What can hold a surface that is oily in one spot and strongly basic in the next? Oily side chains must cover the greasy part without burying charge that has no partner, while acidic side chains must find the arginines around it. That is the problem posed by this face of the bacterial large ribosomal subunit protein uL24, and the binder set against it is a nanobody. Both chains are numbered sequentially as shown, not by an antibody scheme.

Target, uL24: MRTMKIKTGDRVEVLAGKDRGKSGKVIQTFPPERRVVVEGLGRLTRHLRARGNQKGQLVTFWRPVDVSNVALLCPKCGKKTRVGAKTLDTGKRVRVCKKCHETI

Starting nanobody: QVQLVESGGGLVQAGGSLRLSCAASRSISNIVLMGWYRQAPGKQRELVADIDSGGSTDYADSVKGRFTIARDNAKNTAYLQMNSLKPEDTAVYYCNAYVLGPLLLSLWGQGTQVTVSS

The predicted pose of the binder on its target:
């Protein structure tokens, strides 16, 4: 099973489709689906119906996107990058930027 | 408590058709995206098709023109019409739905076997 390396909190850039070139923060991940939700991208709207004394409302959410269609924006060098991994002397695995080689 | 109940799988000859159904076990008005993934033995699970609450659809390239996804919001049910079936469509098909809350909640069905014989 392939491990999904994009995590909540990462900034990513969309690589394909309508939102190509746009970026945002990953606010939710779905590893079995290999999808992420990027705040501000893939906007959808749904009407929620009224309940009790609360009025109906229009709710905006962001459609999950396939992780193959996004790239990490490295927090250290700012470049669009692939994510590598290394094992520290403590045995802990960490992510590394494949462009600047810093721990992410 | 909410479960997705899948039906409509089975054995069919190449060139044949099947229609899969997926319904939530309870009435849920906030399902915003429904669809199917499939997984063949030894392969990774892949998206087949999905449909959002507004009727927008997405399809894997391998099924475009042969499969049609539709949604009946009144019954909280999605349907996958699979035409012109090929042996490579053989897989377990899993229904997936996203429920809108403070964050999205993902739900999965138990899977239904589709087998296409040559």

The complexes here are computer models, and each verdict on binding is calculated from them, not measured; whether any of these designs really binds is unknown.

On the target, F30, V59, F61 and P64 form the oily part of the site. R2, R35, R46 and R63 supply positive charge, and E33 is a lone acid among them. In the starting model, the binder's CDR3 covers the oily part with Y98, L100 and L104, while L103 rests on the target's Q28. From CDR2, D50 forms salt bridges with R35 and R63, and D52 forms one with R63. In CDR1, V32 lies against R46 and F61, and the backbone of S29 hydrogen-bonds to R46. This starting design is the first baseline.

### Design 1

Four mutations go in together: S29→Q and N30→D in CDR1, D52→W in CDR2 and L104→W in CDR3. How does the design compare with the starting baseline?

Result: It is far less likely to bind, by the model, so the baseline stays. L104 had covered F30 and P64, with its backbone hydrogen-bonded to Q28, and D52 had paired with R63. The model finds no placement it trusts for the new design, so the new contacts can't be read. One plausible factor is that tryptophan at 52 has no charge to offer R63, but four changes made together can't be told apart.

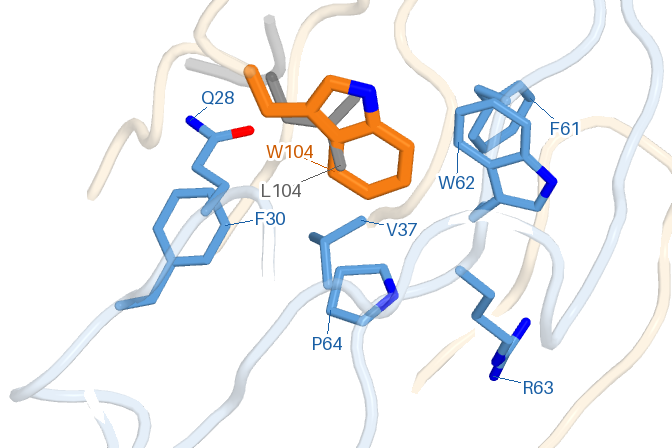
L104→W near target residues Q28, F30, F61 and P64, laid onto the earlier design's pose; old side chain gray, new one orange, target blue. These views use one predicted model apiece and draw its polar contacts as dashes; the description keeps to bonds found in a majority of the models.

### Design 2

Now L104→W is made alone, in the middle of CDR3. Does the larger aromatic ring suit the oily surface that leucine covers?

Result: The mutation is predicted to diminish binding severely, and the baseline is kept. Leucine's contacts with F30 and P64, and the backbone hydrogen bond to Q28, have no reliable counterpart, because the model again settles on no clear pose. Tryptophan is oily enough for this surface, so its size is the likelier difficulty: the loop as it stands may not have room for it.

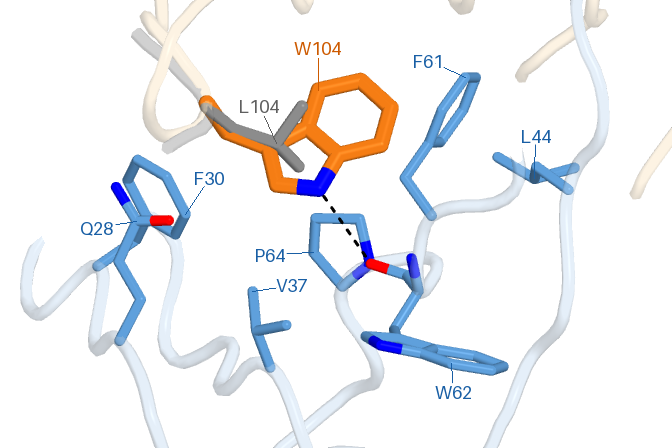
L104→W alone, with target residues Q28, F30, V37, L44, F61, W62 and P64.

### Design 3

Y98→F removes a single hydroxyl group from a CDR3 side chain that lies against F30 and P64. Does the hydroxyl matter?

Result: The design comes out ahead in the prediction and becomes the new baseline. F98 still covers F30 and P64, and now also touches E33 and R35. Nearby, the side chain of the binder's Y37 gains a hydrogen bond to the backbone of E33. Phenylalanine probably suits this oily surface better because it has no polar group to bury.

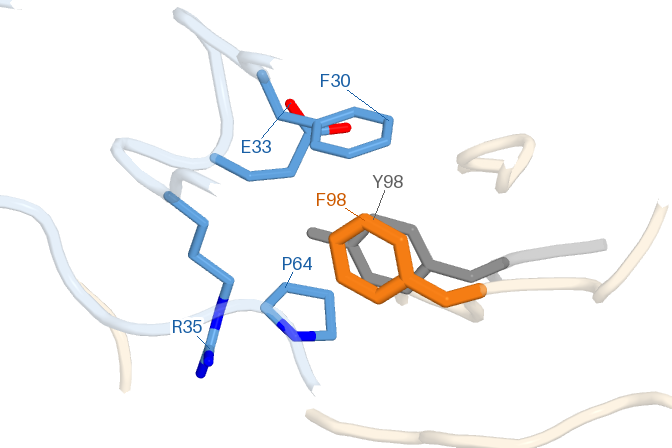
Y98→F beside target residues F30, E33, R35 and P64.

### Design 4

With F98 in place, I28→L, V32→G and L33→S change CDR1, and S53→I changes CDR2. What becomes of binding?

Result: It is expected to be hurt badly, and the baseline is unchanged. V32 had rested on F61 and L33 on P64, while S53 only grazed R46 and I28 had no lasting contact. No dependable pose emerges. Glycine and serine offer much less oily surface to F61 and P64, which may contribute, though the four mutations are not separated.

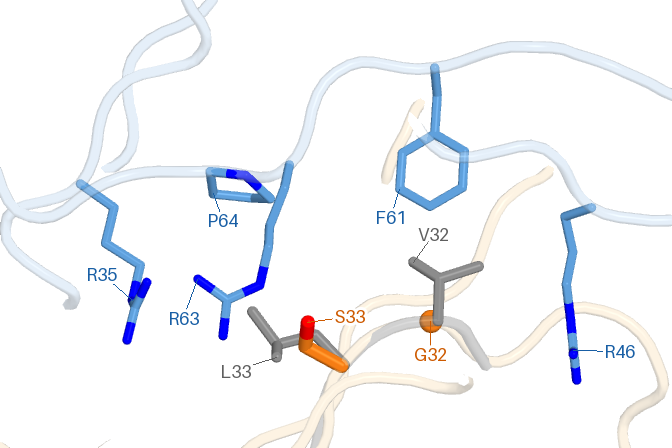
L33→S and V32→G near target residues R35, R46, F61, R63 and P64, laid onto the earlier design's pose.

### Design 5

L33→F puts a ring where a CDR1 leucine touches P64. Does a larger oily side chain add anything?

Result: The model sees no real change, and the baseline stays. F33 reaches more of the target than L33 did, touching L44, F61 and R63 as well as P64. Elsewhere, however, Y37 loses its hydrogen bond to the backbone of E33, and F98 no longer touches R35. The binder's R71 also moves away from the like charge of R46. Gains and losses may roughly cancel.

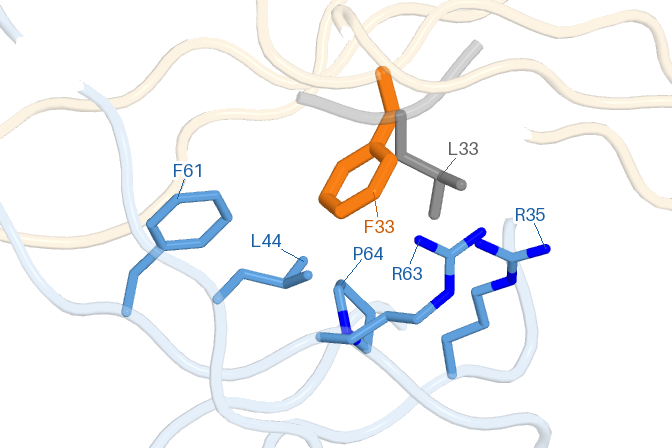
L33→F with target residues R35, L44, F61, R63 and P64.

### Design 6

At the same CDR1 position, L33→Y brings a ring with a hydroxyl. Is that an improvement on leucine?

Result: This one comes out behind in the prediction, so L33 remains in the baseline. Y33 keeps the contact with P64, and it touches and hydrogen-bonds to R63. S53 also gains a hydrogen bond to R46. Against that, D50 loses its salt bridge with R63. The new neutral hydrogen bonds may not repay the lost pairing of opposite charges.

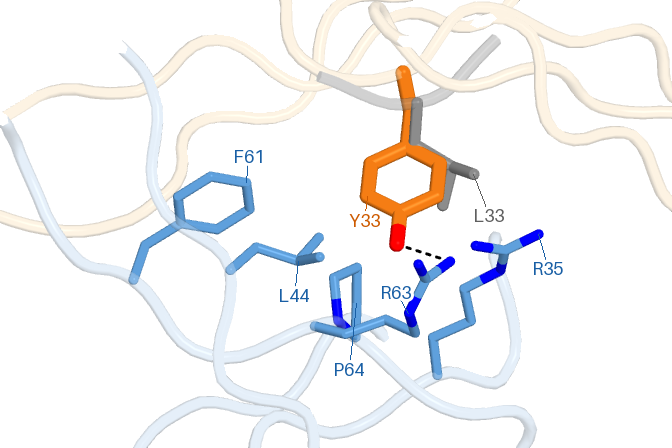
L33→Y with target residues R35, L44, F61, R63 and P64.

### Design 7

L100 in CDR3 lies against R46, V59 and F61. What does L100→Y do?

Result: Predicted binding is about the same, and the baseline is not replaced. Y100 still covers V59 and F61 but gives up the contact with R46. Its aromatic ring probably serves the oily pair about as well as leucine does.

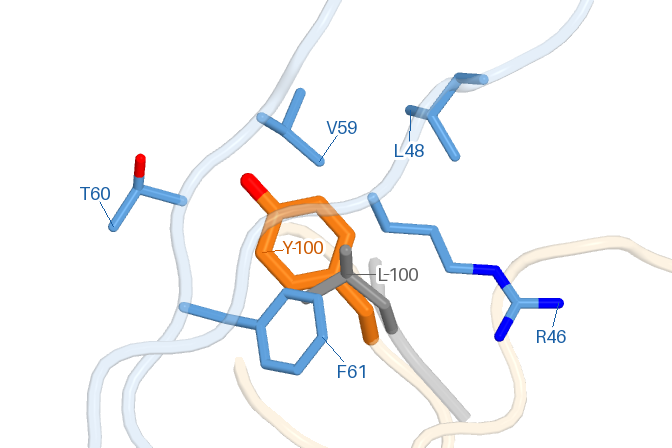
L100→Y with target residues R46, L48, V59, T60 and F61.

### Design 8

S29→D in CDR1, S56→D in CDR2, and F98→Q and L103→G in CDR3 are combined. Do two new acids make up for two lost oily side chains?

Result: The combination is predicted to diminish binding by a large margin, and the baseline holds. F98 had covered F30, E33, R35 and P64, L103 had rested on Q28, and the backbone of S29 had bonded to R46; S56 had no steady contact. The new pose is too uncertain to read. Polar glutamine is a poor stand-in for phenylalanine on an oily surface, but the individual effects remain unknown.

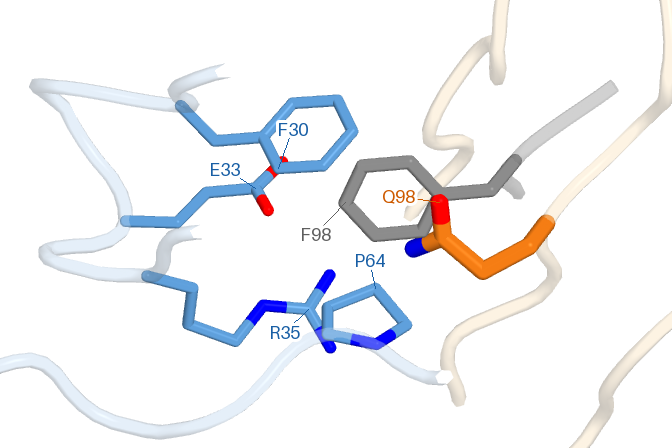
F98→Q near target residues F30, E33, R35 and P64.

### Design 9

V32→L in CDR1, D52→S in CDR2, and N96→Y and L100→F in CDR3 are made together. Is the interface stronger for it?

Result: By the model, this design is much less likely to bind, and the baseline survives. Before the change, D52 held R63 in a salt bridge, V32 touched F61, L100 covered R46, V59 and F61, and N96 made only slight contact with E33. No trustworthy arrangement replaces these. Serine carries no charge to pair with R63, which may be part of the loss.

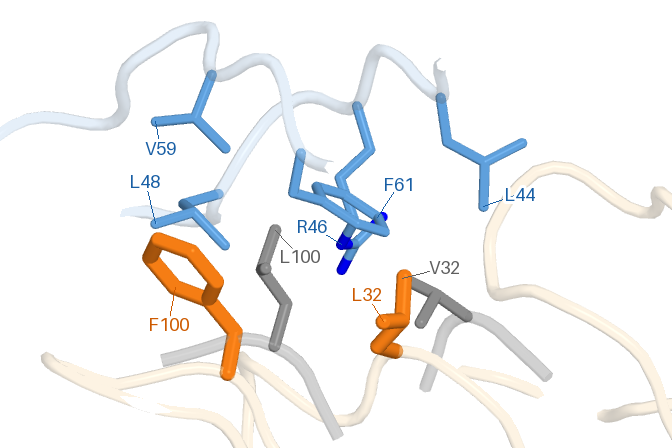
L100→F and V32→L with target residues L44, R46, L48, V59 and F61.

### Design 10

L103→P puts a rigid residue in CDR3, in place of a leucine resting on Q28. Does the loop gain or suffer?

Result: Neither, as far as the prediction can tell: the design ranks level with the baseline, which stays. P103 has only faint contact with Q28. The leucine's contact there was probably worth little.

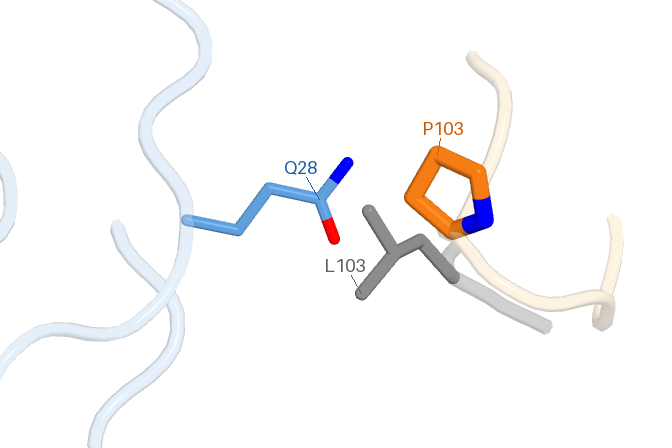
L103→P beside target residue Q28.

### Design 11

S29→N changes a CDR1 residue whose backbone hydrogen-bonds to R46. Will the new side chain be felt?

Result: The model expects no meaningful difference, and S29 is kept. The backbone hydrogen bond to R46 is still there. Since that contact does not use the side chain, a swap between two neutral polar residues could well pass unnoticed.

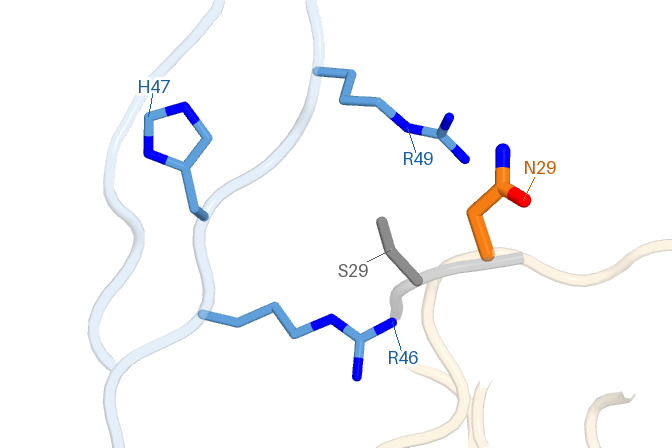
S29→N with target residues R46, H47 and R49.

### Design 12

S27→T and V32→L in CDR1 join F98→E and L104→F in CDR3. Can the oily surface accept this set?

Result: Binding is expected to be hurt severely, and the baseline goes on unchanged. F98 and L104 had shared F30 and P64, V32 had touched F61, and S27 had made no steady contact. The model offers no firm pose for the replacements. A charged glutamate is badly suited to the oily ground that F98 covered, though the blame can't be assigned to it alone.

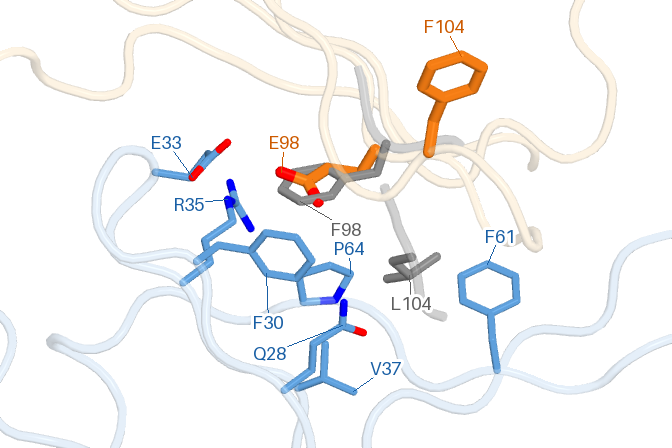
L104→F and F98→E near target residues Q28, F30, E33, R35, V37, F61 and P64, laid onto the earlier design's pose.

### Design 13

S27→Y and S29→D in CDR1 are paired with L103→I and L104→V in CDR3. Does this gentler reshaping of the leucines work?

Result: The design falls behind in the prediction, and the baseline stands. V104 keeps the backbone hydrogen bond to Q28 and the contact with F30, but loses P64. I103 has only a light touch on Q28, and L100 lets go of V59. D29 keeps its backbone bond to R46 without forming a salt bridge, and Y27 finds no steady partner. Valine's smaller side chain may leave the oily surface less well covered.

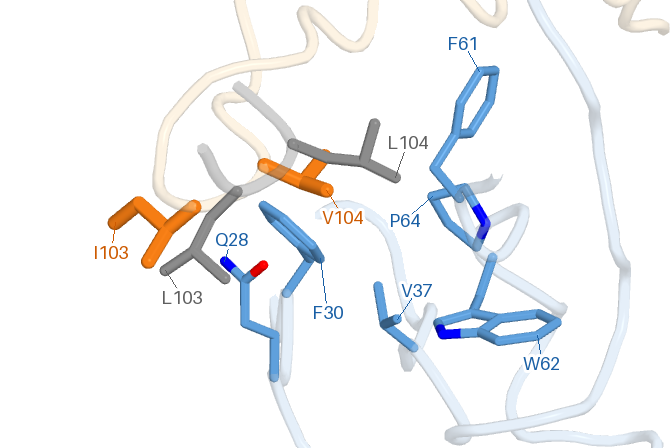
L104→V and L103→I with target residues Q28, F30, V37, F61, W62 and P64.

### Design 14

L103→R puts a positive charge in CDR3, facing a target rich in arginine. Is there a penalty?

Result: None that the model can see: predicted binding is essentially unchanged, and L103 stays in the baseline. R103 rests on Q28 as the leucine did. Q28 is neutral, so it probably neither repels nor rewards the new charge.

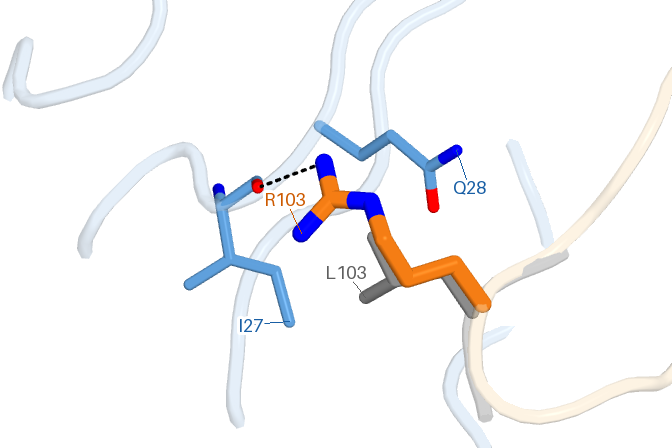
L103→R with target residues I27 and Q28.

### Design 15

S29→D in CDR1 and S53→D in CDR2 are combined with G101→I and L104→W in CDR3. Where does this leave the design?

Result: It comes out ahead in the prediction, and all four mutations enter the new baseline. D29 trades its backbone bond to R46 for a salt bridge with R49, and D53 forms one with R46. W104 keeps the backbone hydrogen bond to Q28 and covers F30, V37, L44 and P64, while its side chain hydrogen-bonds to the backbone of W62. I101 makes no steady contact. There are costs: V32 loses F61, L33 loses P64, and D50 loses R63. New pairings of opposite charge may help outweigh them, but no single mutation can take the credit.

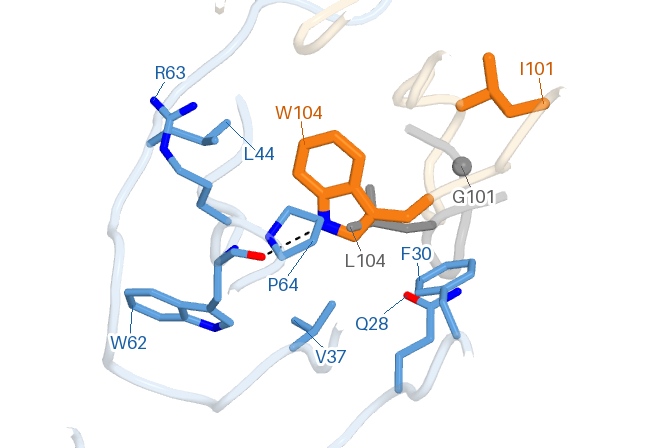
L104→W and G101→I with target residues Q28, F30, V37, L44, W62, R63 and P64.

### Design 16

L103→P returns, now beside W104 and I101, in a baseline where L103 only brushes Q28. Does the new setting matter?

Result: Here the mutation is predicted to boost binding by a large margin, and the design becomes the baseline. P103 rests on both Q28 and F61. Next to it, P102 gains contact with V59, and V32 regains R46. Proline's rigidity may help hold the loop in a shape that suits its new neighbors, which would fit its neutral showing in the earlier loop.

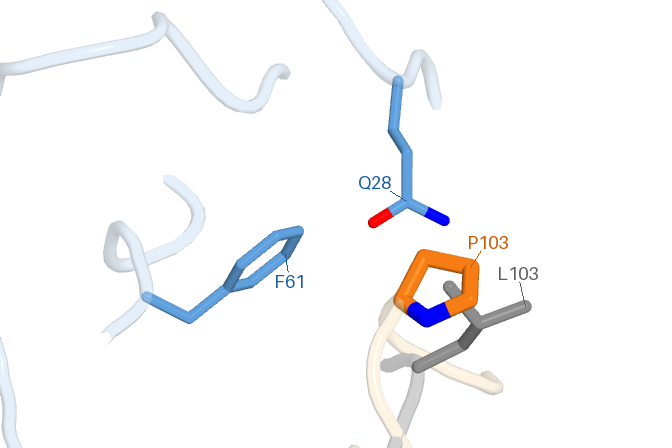
L103→P with target residues Q28 and F61.

### The best design and its lessons

This last design is the best overall, predicted to bind far better than the starting nanobody. It carries S29→D, S53→D, Y98→F, G101→I, L103→P and L104→W.

Final nanobody: QVQLVESGGGLVQAGGSLRLSCAASRSIDNIVLMGWYRQAPGKQRELVADIDDGGSTDYADSVKGRFTIARDNAKNTAYLQMNSLKPEDTAVYYCNAFVLIPPWLSLWGQGTQVTVSS

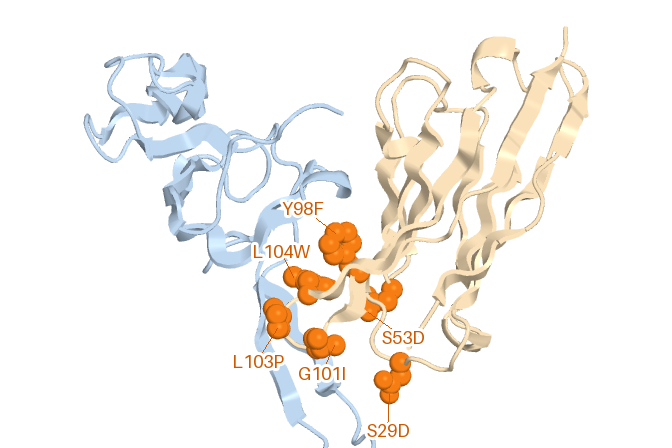
The whole final complex, with the target pale blue, the binder pale orange and the side chains that differ from the start shown as orange spheres.

What does this target want from a binder? The predictions favor an oily CDR3 core ringed by acids. At 98, phenylalanine beats tyrosine in a clean comparison; polar glutamine and charged glutamate look risky there, though they appear only in groups that fail. At 100, leucine covers F61 and R46, and tyrosine does about as well.

Position 104 needs an oily side chain, but the right size depends on the surroundings. Tryptophan alone is predicted to be very harmful, yet it belongs to a successful group with D29, D53 and I101. Which partner makes the difference is unresolved. Position 103 teaches a similar lesson: proline is neutral in one loop and strongly favorable in another. A mutation that fails or does nothing once may deserve a second look after its neighbors change.

Around the core, acids suit the arginines. In the final model, D50 pairs with R35, D52 with R63, D53 with R46 and D29 with R49. Replacing D52 occurs only in failing groups, which hints that it should be kept. D29 also appears in two groups that lose, so an acid there is no guarantee of success.

The predictions also advise against tyrosine at 33, where leucine is better and phenylalanine merely equal. Finally, more contacts do not ensure a better design: what is lost elsewhere counts too.